# Substitutions at a nanobody's interface with a DUF3572 protein

A surface that mixes hydrophobic and charged side chains poses a chemical problem: a binder must exclude water from the first kind without stranding the second. The nanobody described here faced such a site, formed mostly by helices, on a DUF3572 domain-containing protein from Hyphomicrobiales.

Target sequence: MQSFGNRRFPGKNDPSRERAETLAIEALGYIAGDAKALERFMSLSGLQPDNLRAAAAEPGFLAGVLDFLASDETLLLAFTANAGRNPGEVERARLALAPAGEAI

Starting nanobody: EVQLLESGGGEVQPGGSLRLSCAASGFIDEFDIMSWYRQAPGKQREWVSTIILGVITIYAESVKGRFTISRDNAKNTLYLQMSSLRAEDTAVYYCAKIGNYAKIRGPSTDNGYWGQGTLVTVKP

Folding the sequences together gives this model.
Amino acid sequence: MQSFGNRRFPGKNDPSRERAETLAIEALGYIAGDAKALERFMSLSGLQPDNLRAAAAEPGFLAGVLDFLASDETLLLAFTANAGRNPGEVERARLALAPAGEAI
Amino acid sequence: EVQLLESGGGEVQPGGSLRLSCAASGFIDEFDIMSWYRQAPGKQREWVSTIILGVITIYAESVKGRFTISRDNAKNTLYLQMSSLRAEDTAVYYCAKIGNYAKIRGPSTDNGYWGQGTLVTVKP
């Protein structure tokens, strides 16, 4: 049937919500390491010190981090190169964290 | 510059609890990424837990449900509450402020600020 047998992928590592959340937190750490990127992220997200705790507790916060990252191709490519990841992993993580109505 | 000093390590029986503290001497703002790592004798340093923005927490699978990371910004202090301790938790525990562009989950070698560590020994 398939003489090459099994797919030679890390195919046992389906993206899970937890893995996607971990990637989003890595991305946030990368953004936080760049004062300009962090300032833009905070501004676009409406984040300030006095609302930060409440905002970070919202279910969609980590998805918003990935959305910000994906909107800036230069930052996205820099992050994925630094983290040893490819940009496709970020897109899959966005889908895994998206609200259910957007997962279609 | 930031200097970090861990405390609270010691000997404990299996199933016991410890609370580690990490006092920072420099400014740590709420945007800084703070983590705990550990290194058992003869093993690679491994990531334990991270807190971002003072509220977003993630944990290594091996400690999830047993360890709790937190920070007190007023006291400039990071904590690791450990419970249900096991022999495999025996290690030197390090507090770290993750440096710019450093990977959170890997052993950080060149980027960031690290404490000297505090030893946790879980008796067999």

The structures and the effect of every substitution were inferred from computational predictions, and none was measured. Each candidate was made from, and compared with, the best design so far, called the incumbent. Numbering is sequential along each chain, and residues belong to the binder unless marked as the target's.

## Y101→N/K103→N/I104→A

The Y101→N/K103→N/I104→A substitutions greatly reduced predicted affinity for the target. In the starting CDR3, Y101 lay against target Y30, while K103 grazed target N82 and I104 grazed target E26. The candidate gave up a ring, a charge and a branched hydrophobic group at once, and could not be placed reliably on the target. No single substitution could be blamed.

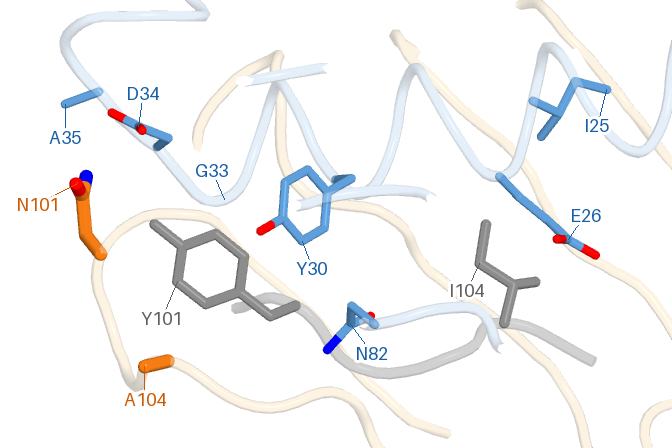
Y101→N and I104→A laid onto the incumbent's pose near target I25, E26, Y30 and N82, with old side chains gray, new ones orange and target residues blue. In every panel, a dashed line is a polar contact in that particular model; the text goes by what most predictions agree on, which may be fewer bonds.

## Y101→T

With Y101→T, the modelled hold on the target was neither appreciably tighter nor looser. Threonine replaced the ring's packing against target Y30 with glancing contacts to target G29, Y30 and N82. This suggested that the aromatic contact brought little net benefit. The starting design remained the incumbent.

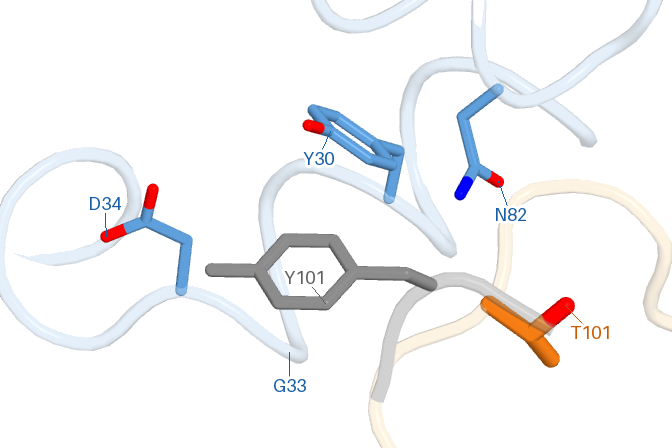
Y101→T beside target Y30, G33, D34 and N82.

## I33→T/Y101→W

The candidate carrying I33→T/Y101→W roughly matched the incumbent in predicted binding. In CDR1, I33 had rested on target G29 and A32, whereas the smaller, more polar threonine only brushed the latter. W101 kept the contact with target Y30 and extended to target G29. A loss and a gain may have cancelled, or both may have been unimportant. Neither substitution was kept.

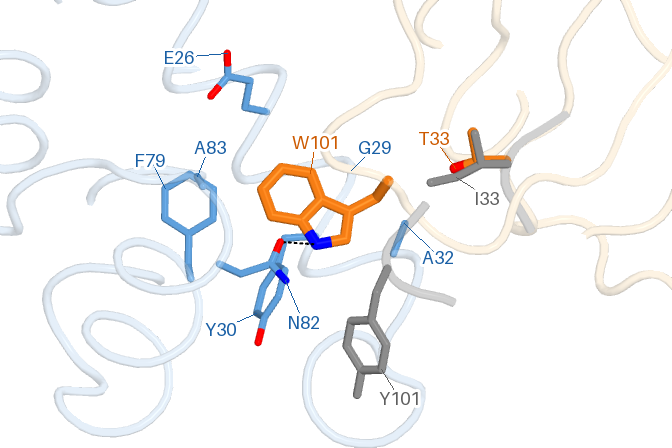
Y101→W and I33→T near target G29, Y30 and A32, with the old binder laid onto the new pose.

## L53→I/R105→Y

The bottom line on L53→I/R105→Y was much poorer predicted binding. L53 in CDR2 had nestled against target L28 and L52, and R105 in CDR3 had just reached target E26. No dependable pose emerged for the candidate. Isoleucine branches nearer the backbone than leucine and may have fitted the hydrophobic patch badly, but removing a positive charge near a glutamate could also have mattered.

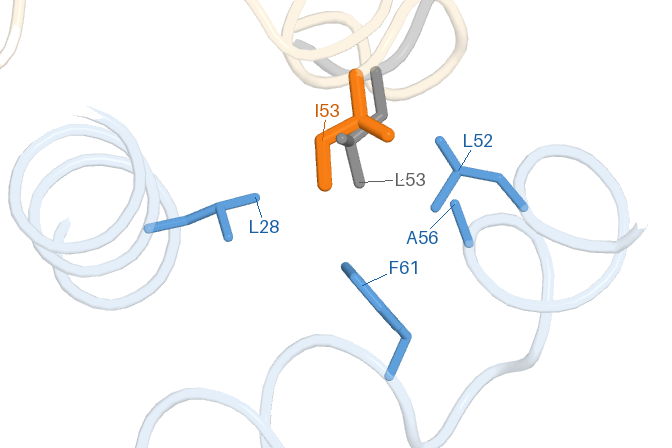
L53→I laid onto the incumbent's pose among target L28, L52, A56 and F61.

## F31→P

F31→P left the computed hold on the target far looser than the incumbent's. The CDR1 phenylalanine had covered a hydrophobic cluster of target L38, M42 and L52, and without it the binder's position became uncertain. Proline offers much less nonpolar surface and also restricts the backbone, so lost packing and a distorted loop were both plausible causes.

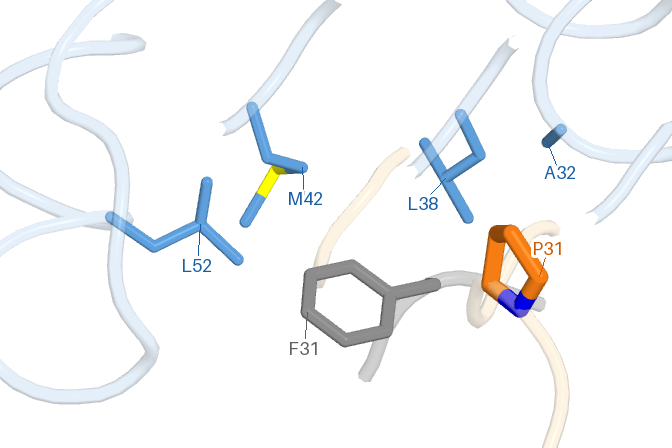
F31→P laid onto the incumbent's pose near target A32, L38, M42 and L52.

## I104→W

The I104→W substitution sharply reduced predicted affinity. I104 had made only a faint contact with target E26, yet the tryptophan candidate had no credible bound arrangement. That contact did not explain so large a loss. One possibility was that the bulky indole could not fit between CDR3 and the target.

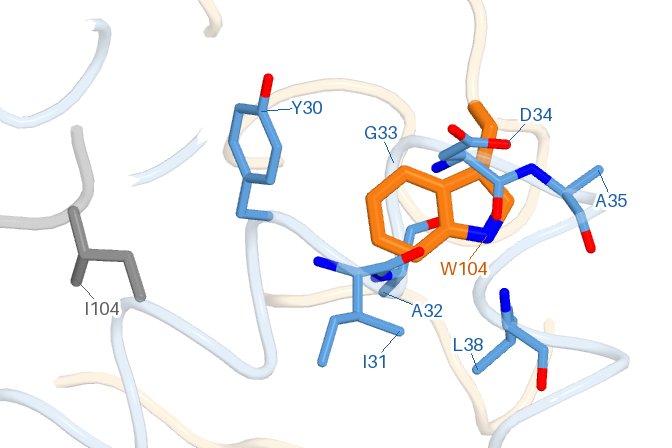
I104→W laid onto the incumbent's pose, with target Y30, A32, G33 and D34.

## G54→L/R105→Q

The change G54→L/R105→Q loosened the modelled hold on the target. G54 in CDR2 had skimmed target R53, as R105 had target E26, and the new contacts could not be assigned with confidence. Leucine put nonpolar bulk on a flexible position beside a charged group, while glutamine removed a positive charge near an acid. Either could have been responsible.

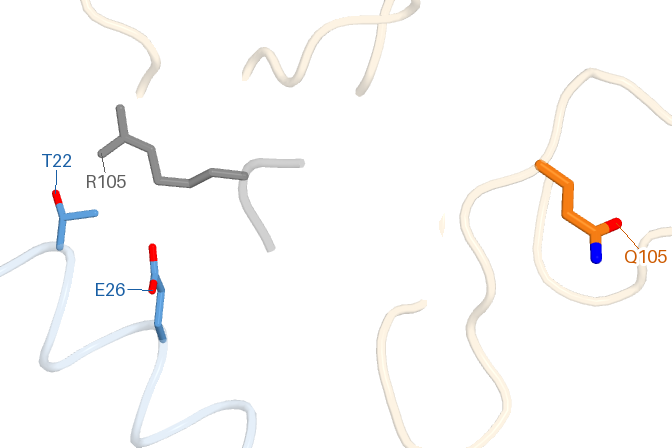
R105→Q laid onto the incumbent's pose near target T22 and E26.

## I52→L/Y101→V

Carrying I52→L/Y101→V, the binder was predicted to underperform the incumbent. I52 in CDR2 had leaned on target L28, and Y101 on target Y30. Both replacements were hydrophobic, but one moved a branch point and the other exchanged a ring for a short, branched group. The pose was too uncertain to show which change did the damage.

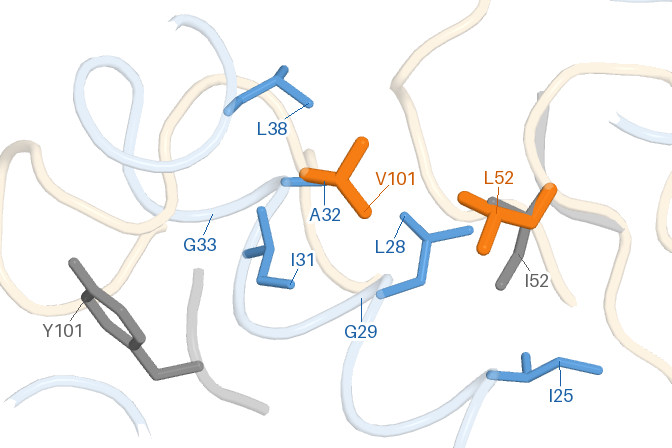
Y101→V and I52→L laid onto the incumbent's pose, with target I25, L28, G29 and A32.

## L53→A/Y101→F/I104→V

For L53→A/Y101→F/I104→V, the computed verdict was far poorer binding. Each substitution trimmed a side chain: Y101 lost its hydroxyl near target Y30, I104 lost a carbon near target E26, and L53 lost most of what had reached target L28 and L52. The last was the most drastic change chemically, although its share could not be separated and no reliable complex was obtained.

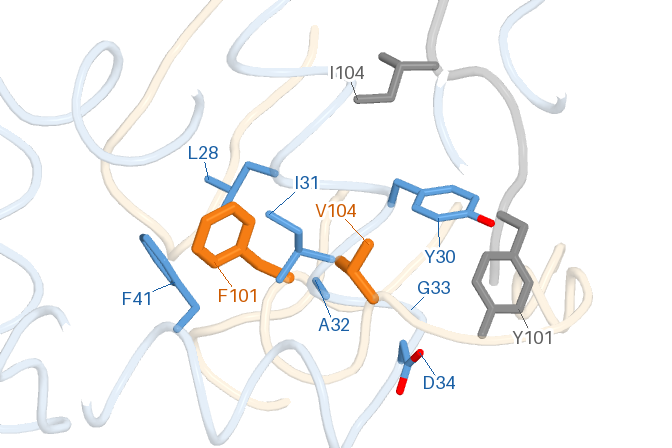
Y101→F and I104→V laid onto the incumbent's pose, with target L28, Y30, A32 and G33.

## L53→T

L53→T made the predicted grip on the target much looser. Threonine is shorter than leucine and brought a hydroxyl to a position that had faced target L28 and L52, and the candidate found no convincing placement. This result isolated position 53. Together with the isoleucine and alanine candidates, it suggested a need for leucine's reach and shape as well as its hydrophobicity.

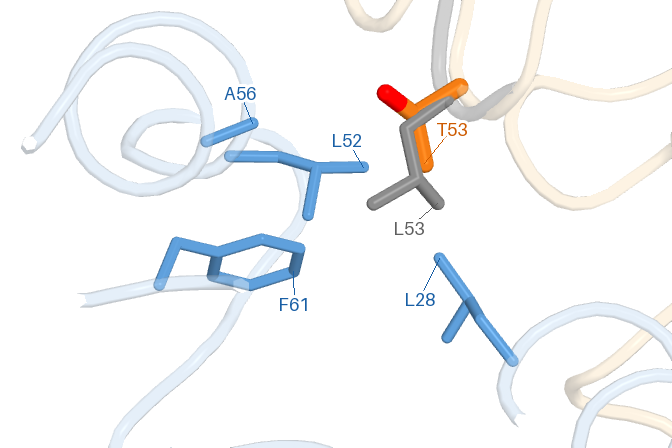
L53→T laid onto the incumbent's pose among target L28, L52, A56 and F61.

## I33→V/I52→L/K103→N

The I33→V/I52→L/K103→N substitutions enhanced predicted affinity, and this candidate became the incumbent. Binder L52 kept the packing on target L28 and added target I25, while I58 gained a contact with target T22. V33 now only grazed target G29, and the light contact at position 103 moved from target N82 to A83.

Broader coverage of this target helix may have explained the gain, but no substitution could take sole credit. I52→L and K103→N had each appeared in a losing candidate, which showed why a failed combination does not condemn all its members.

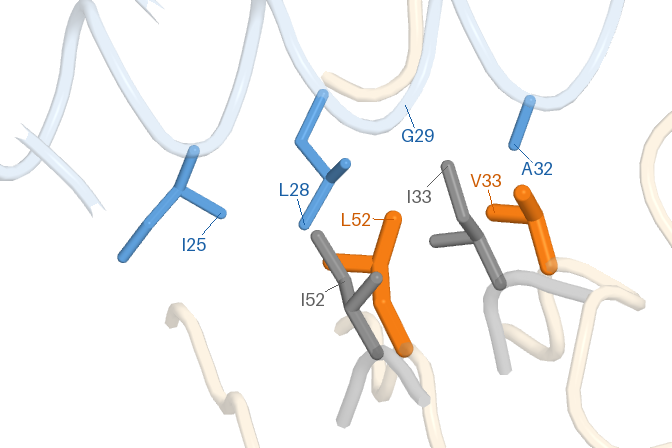
I52→L and I33→V beside target I25, L28, G29 and A32.

## L52→I/I104→A

The effect of L52→I/I104→A was a far looser modelled hold. In the new incumbent, I104 sat firmly against target I25 and E26, and binder L52 against target I25 and L28. Reverting one residue and truncating the other probably weakened the packing around target I25 from two sides, although the candidate's own contacts could not be determined reliably.

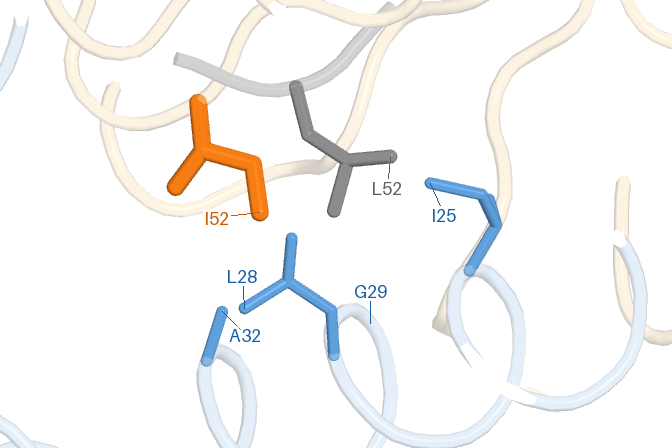
L52→I with target I25, L28, G29 and A32.

## Y101→G/I104→A/T109→D

The candidate with Y101→G/I104→A/T109→D fell far short of the incumbent in predicted binding, and took a different pose. G101 formed a backbone-to-backbone hydrogen bond with target G29, replacing tyrosine's light contacts with target Y30 and N82. A104 lay on target G29 instead of target I25 and E26. Position 109 had no consistent partner before or after. The new hydrogen bond apparently could not offset the rest of the rearrangement.

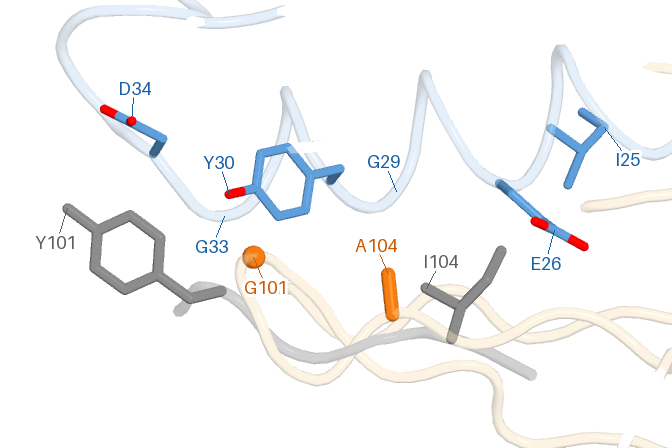
I104→A and Y101→G near target I25, E26, G29 and Y30.

## I104→Q

The prediction for I104→Q came down to much poorer binding. A flexible, polar amide replaced the hydrocarbon that had pressed on target I25 and E26, and no trustworthy pose remained. Since tryptophan alone had also failed, as had combinations containing alanine or valine, this position seemed to require both the size and the nonpolar character of isoleucine.

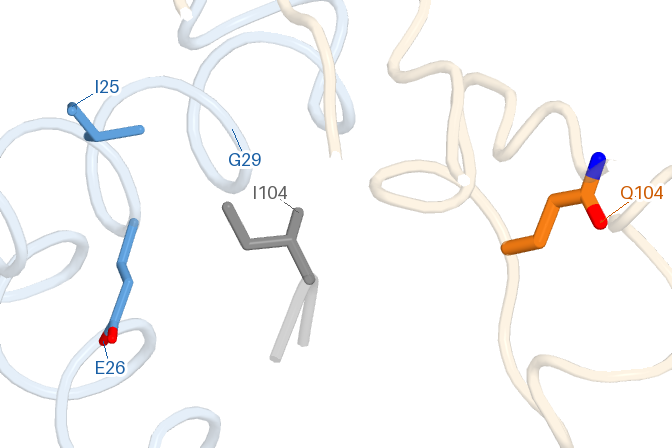
I104→Q laid onto the incumbent's pose near target I25, E26 and G29.

## V33→Q

V33→Q left the expected hold looser than the incumbent's. Both residues merely brushed target G29, but the pose shifted. F31 lost its packing on target L38 and L52, L53 exchanged target F61 for target L38, and V55 picked up target L52. The longer side chain seemed to act indirectly, by moving nearby hydrophobic residues off their partners.

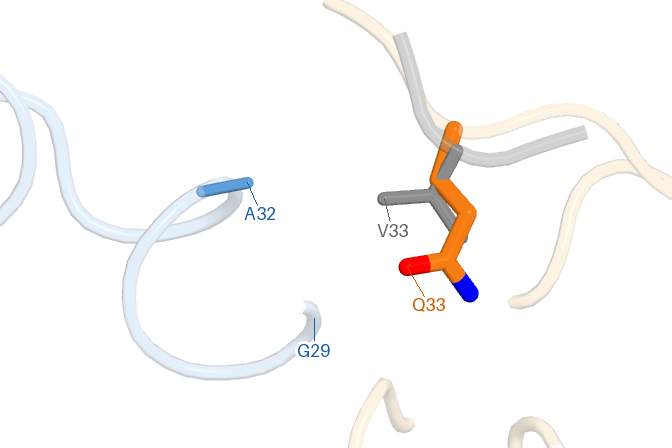
V33→Q beside target G29 and A32.

## G54→E/I58→K

The G54→E/I58→K substitutions raised predicted affinity, and both were carried forward. G54 had lacked a steady partner in the incumbent, whereas E54 formed a salt bridge with target R53. I58 had rested on target T22 and I25, while K58 formed salt bridges with target E18 and E21 and lay along target E21 and I25. Y101 also settled against target N82.

Lysine plausibly suited this spot because its hydrocarbon stem could preserve packing while its amine reached the acids. Both new charges complemented the target, but their separate contributions were not established.

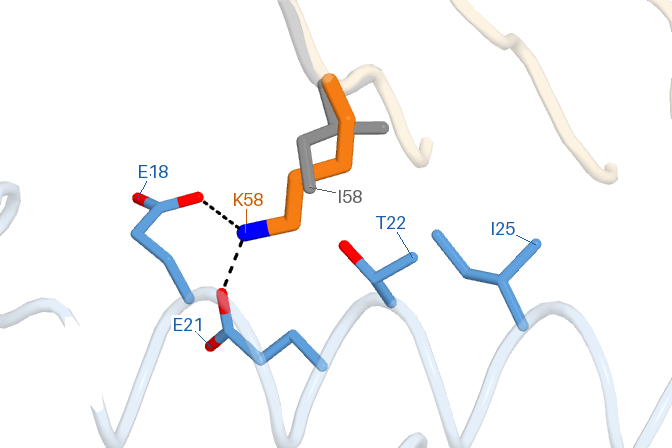
I58→K near target E18, E21, T22 and I25, with the old binder laid onto the new pose.

## Y101→G

The change Y101→G tightened the modelled hold and produced a new incumbent. Tyrosine had packed against target Y30 and N82. Glycine instead lightly met target E26, G29, Y30, F79, N82 and A83, and neighbouring N100 gained packing on target G33.

Removing the side chain may have let CDR3 settle closer, which would fit the earlier lack of benefit from threonine or tryptophan. Glycine had previously been part of a large predicted loss, but that candidate also carried I104→A/T109→D and lacked the new salt bridges.

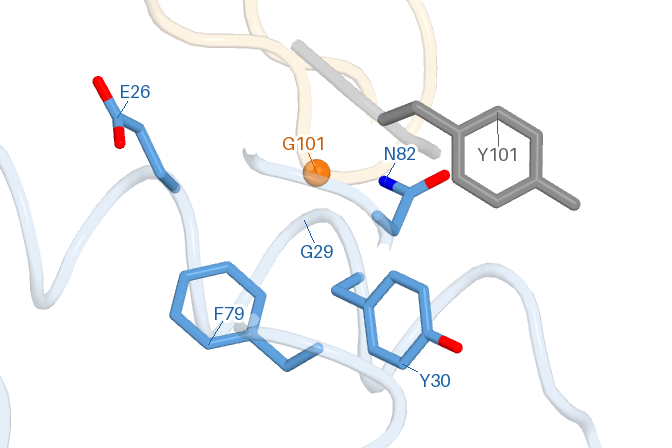
Y101→G among target E26, G29, Y30, F79 and N82.

## V33→L/A102→K

With V33→L/A102→K, the binder underperformed the incumbent in computed binding. L33 contacted target I25, as V33 by then did. A102 had only grazed target E26, whereas K102 packed against target N82 and hydrogen-bonded to it. Further hydrogen bonds joined the G101 backbone to target N82 and N103 to target R85.

However, F31 lost target M42, V55 lost target A57, and I104 traded target I25 for T22. Hydrogen bonds must compete with water, and these perhaps repaid less than the lost hydrophobic packing had provided.

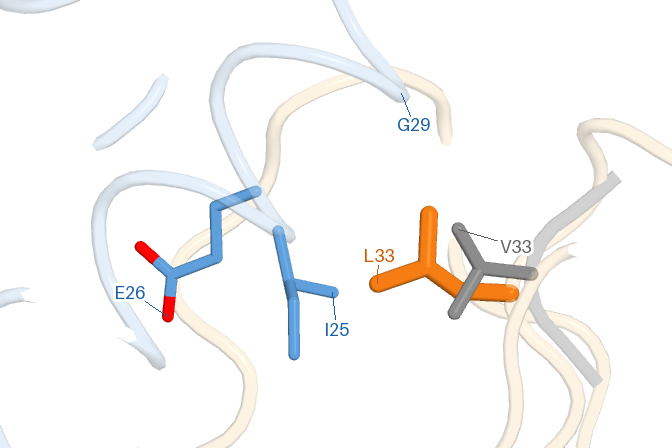
V33→L beside target I25, E26 and G29.

## V33→Q/G101→T/N103→P

The upshot of V33→Q/G101→T/N103→P was far poorer predicted binding. Q33 only skimmed target I25 and G29, where valine had packed on the former. T101 kept none of glycine's light contacts, and P103 brushed target E26 but no longer target R85. Elsewhere, binder L52 lost its packing on target I25, K58 its packing on target E21, and I104 its backbone hydrogen bond to target E26. Proline may have distorted the backbone next to I104, although the other two substitutions were also suspect.

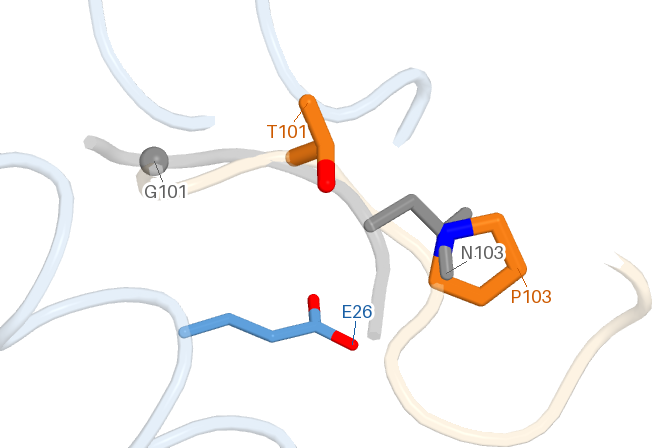
G101→T and N103→P near target E26, with the old binder laid onto the new pose.

## The final design

The best design was the incumbent produced by the single Y101→G substitution. It carried I33→V/I52→L/G54→E/I58→K/Y101→G/K103→N relative to the start, was predicted to bind far better, and had a confidently modelled interface.

Final sequence: EVQLLESGGGEVQPGGSLRLSCAASGFIDEFDVMSWYRQAPGKQREWVSTILLEVITKYAESVKGRFTISRDNAKNTLYLQMSSLRAEDTAVYYCAKIGNGANIRGPSTDNGYWGQGTLVTVKP

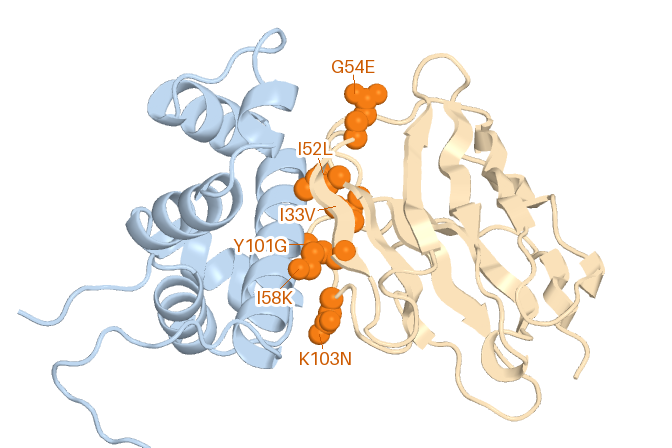
The final complex, with the target pale blue, the binder pale orange and the side chains that differ from the start as orange spheres.

## What this target wants from a binder

The predictions favored a closely fitted hydrophobic centre. Its clearest requirements were an aromatic F31 against target L28, A32, L38, M42 and L52, a leucine at 53 against target A56 and F61, and an isoleucine at 104 against target I25 and E26. Aliphatic side chains at binder positions 33, 52, 55 and 56 completed the patch, with all but 55 meeting target I25.

Around that centre, they favored complementary charges: an acid at 54 facing target R53, and a lysine at 58 facing target E18 and E21, joined by framework K64 at target E18. At position 101, glycine was preferred to tyrosine.

The predictions argued against proline at 31, threonine at 53, glutamine at 33, and bulky or polar replacements at 104. They also disfavored candidates that gained hydrogen bonds while giving up established hydrophobic packing.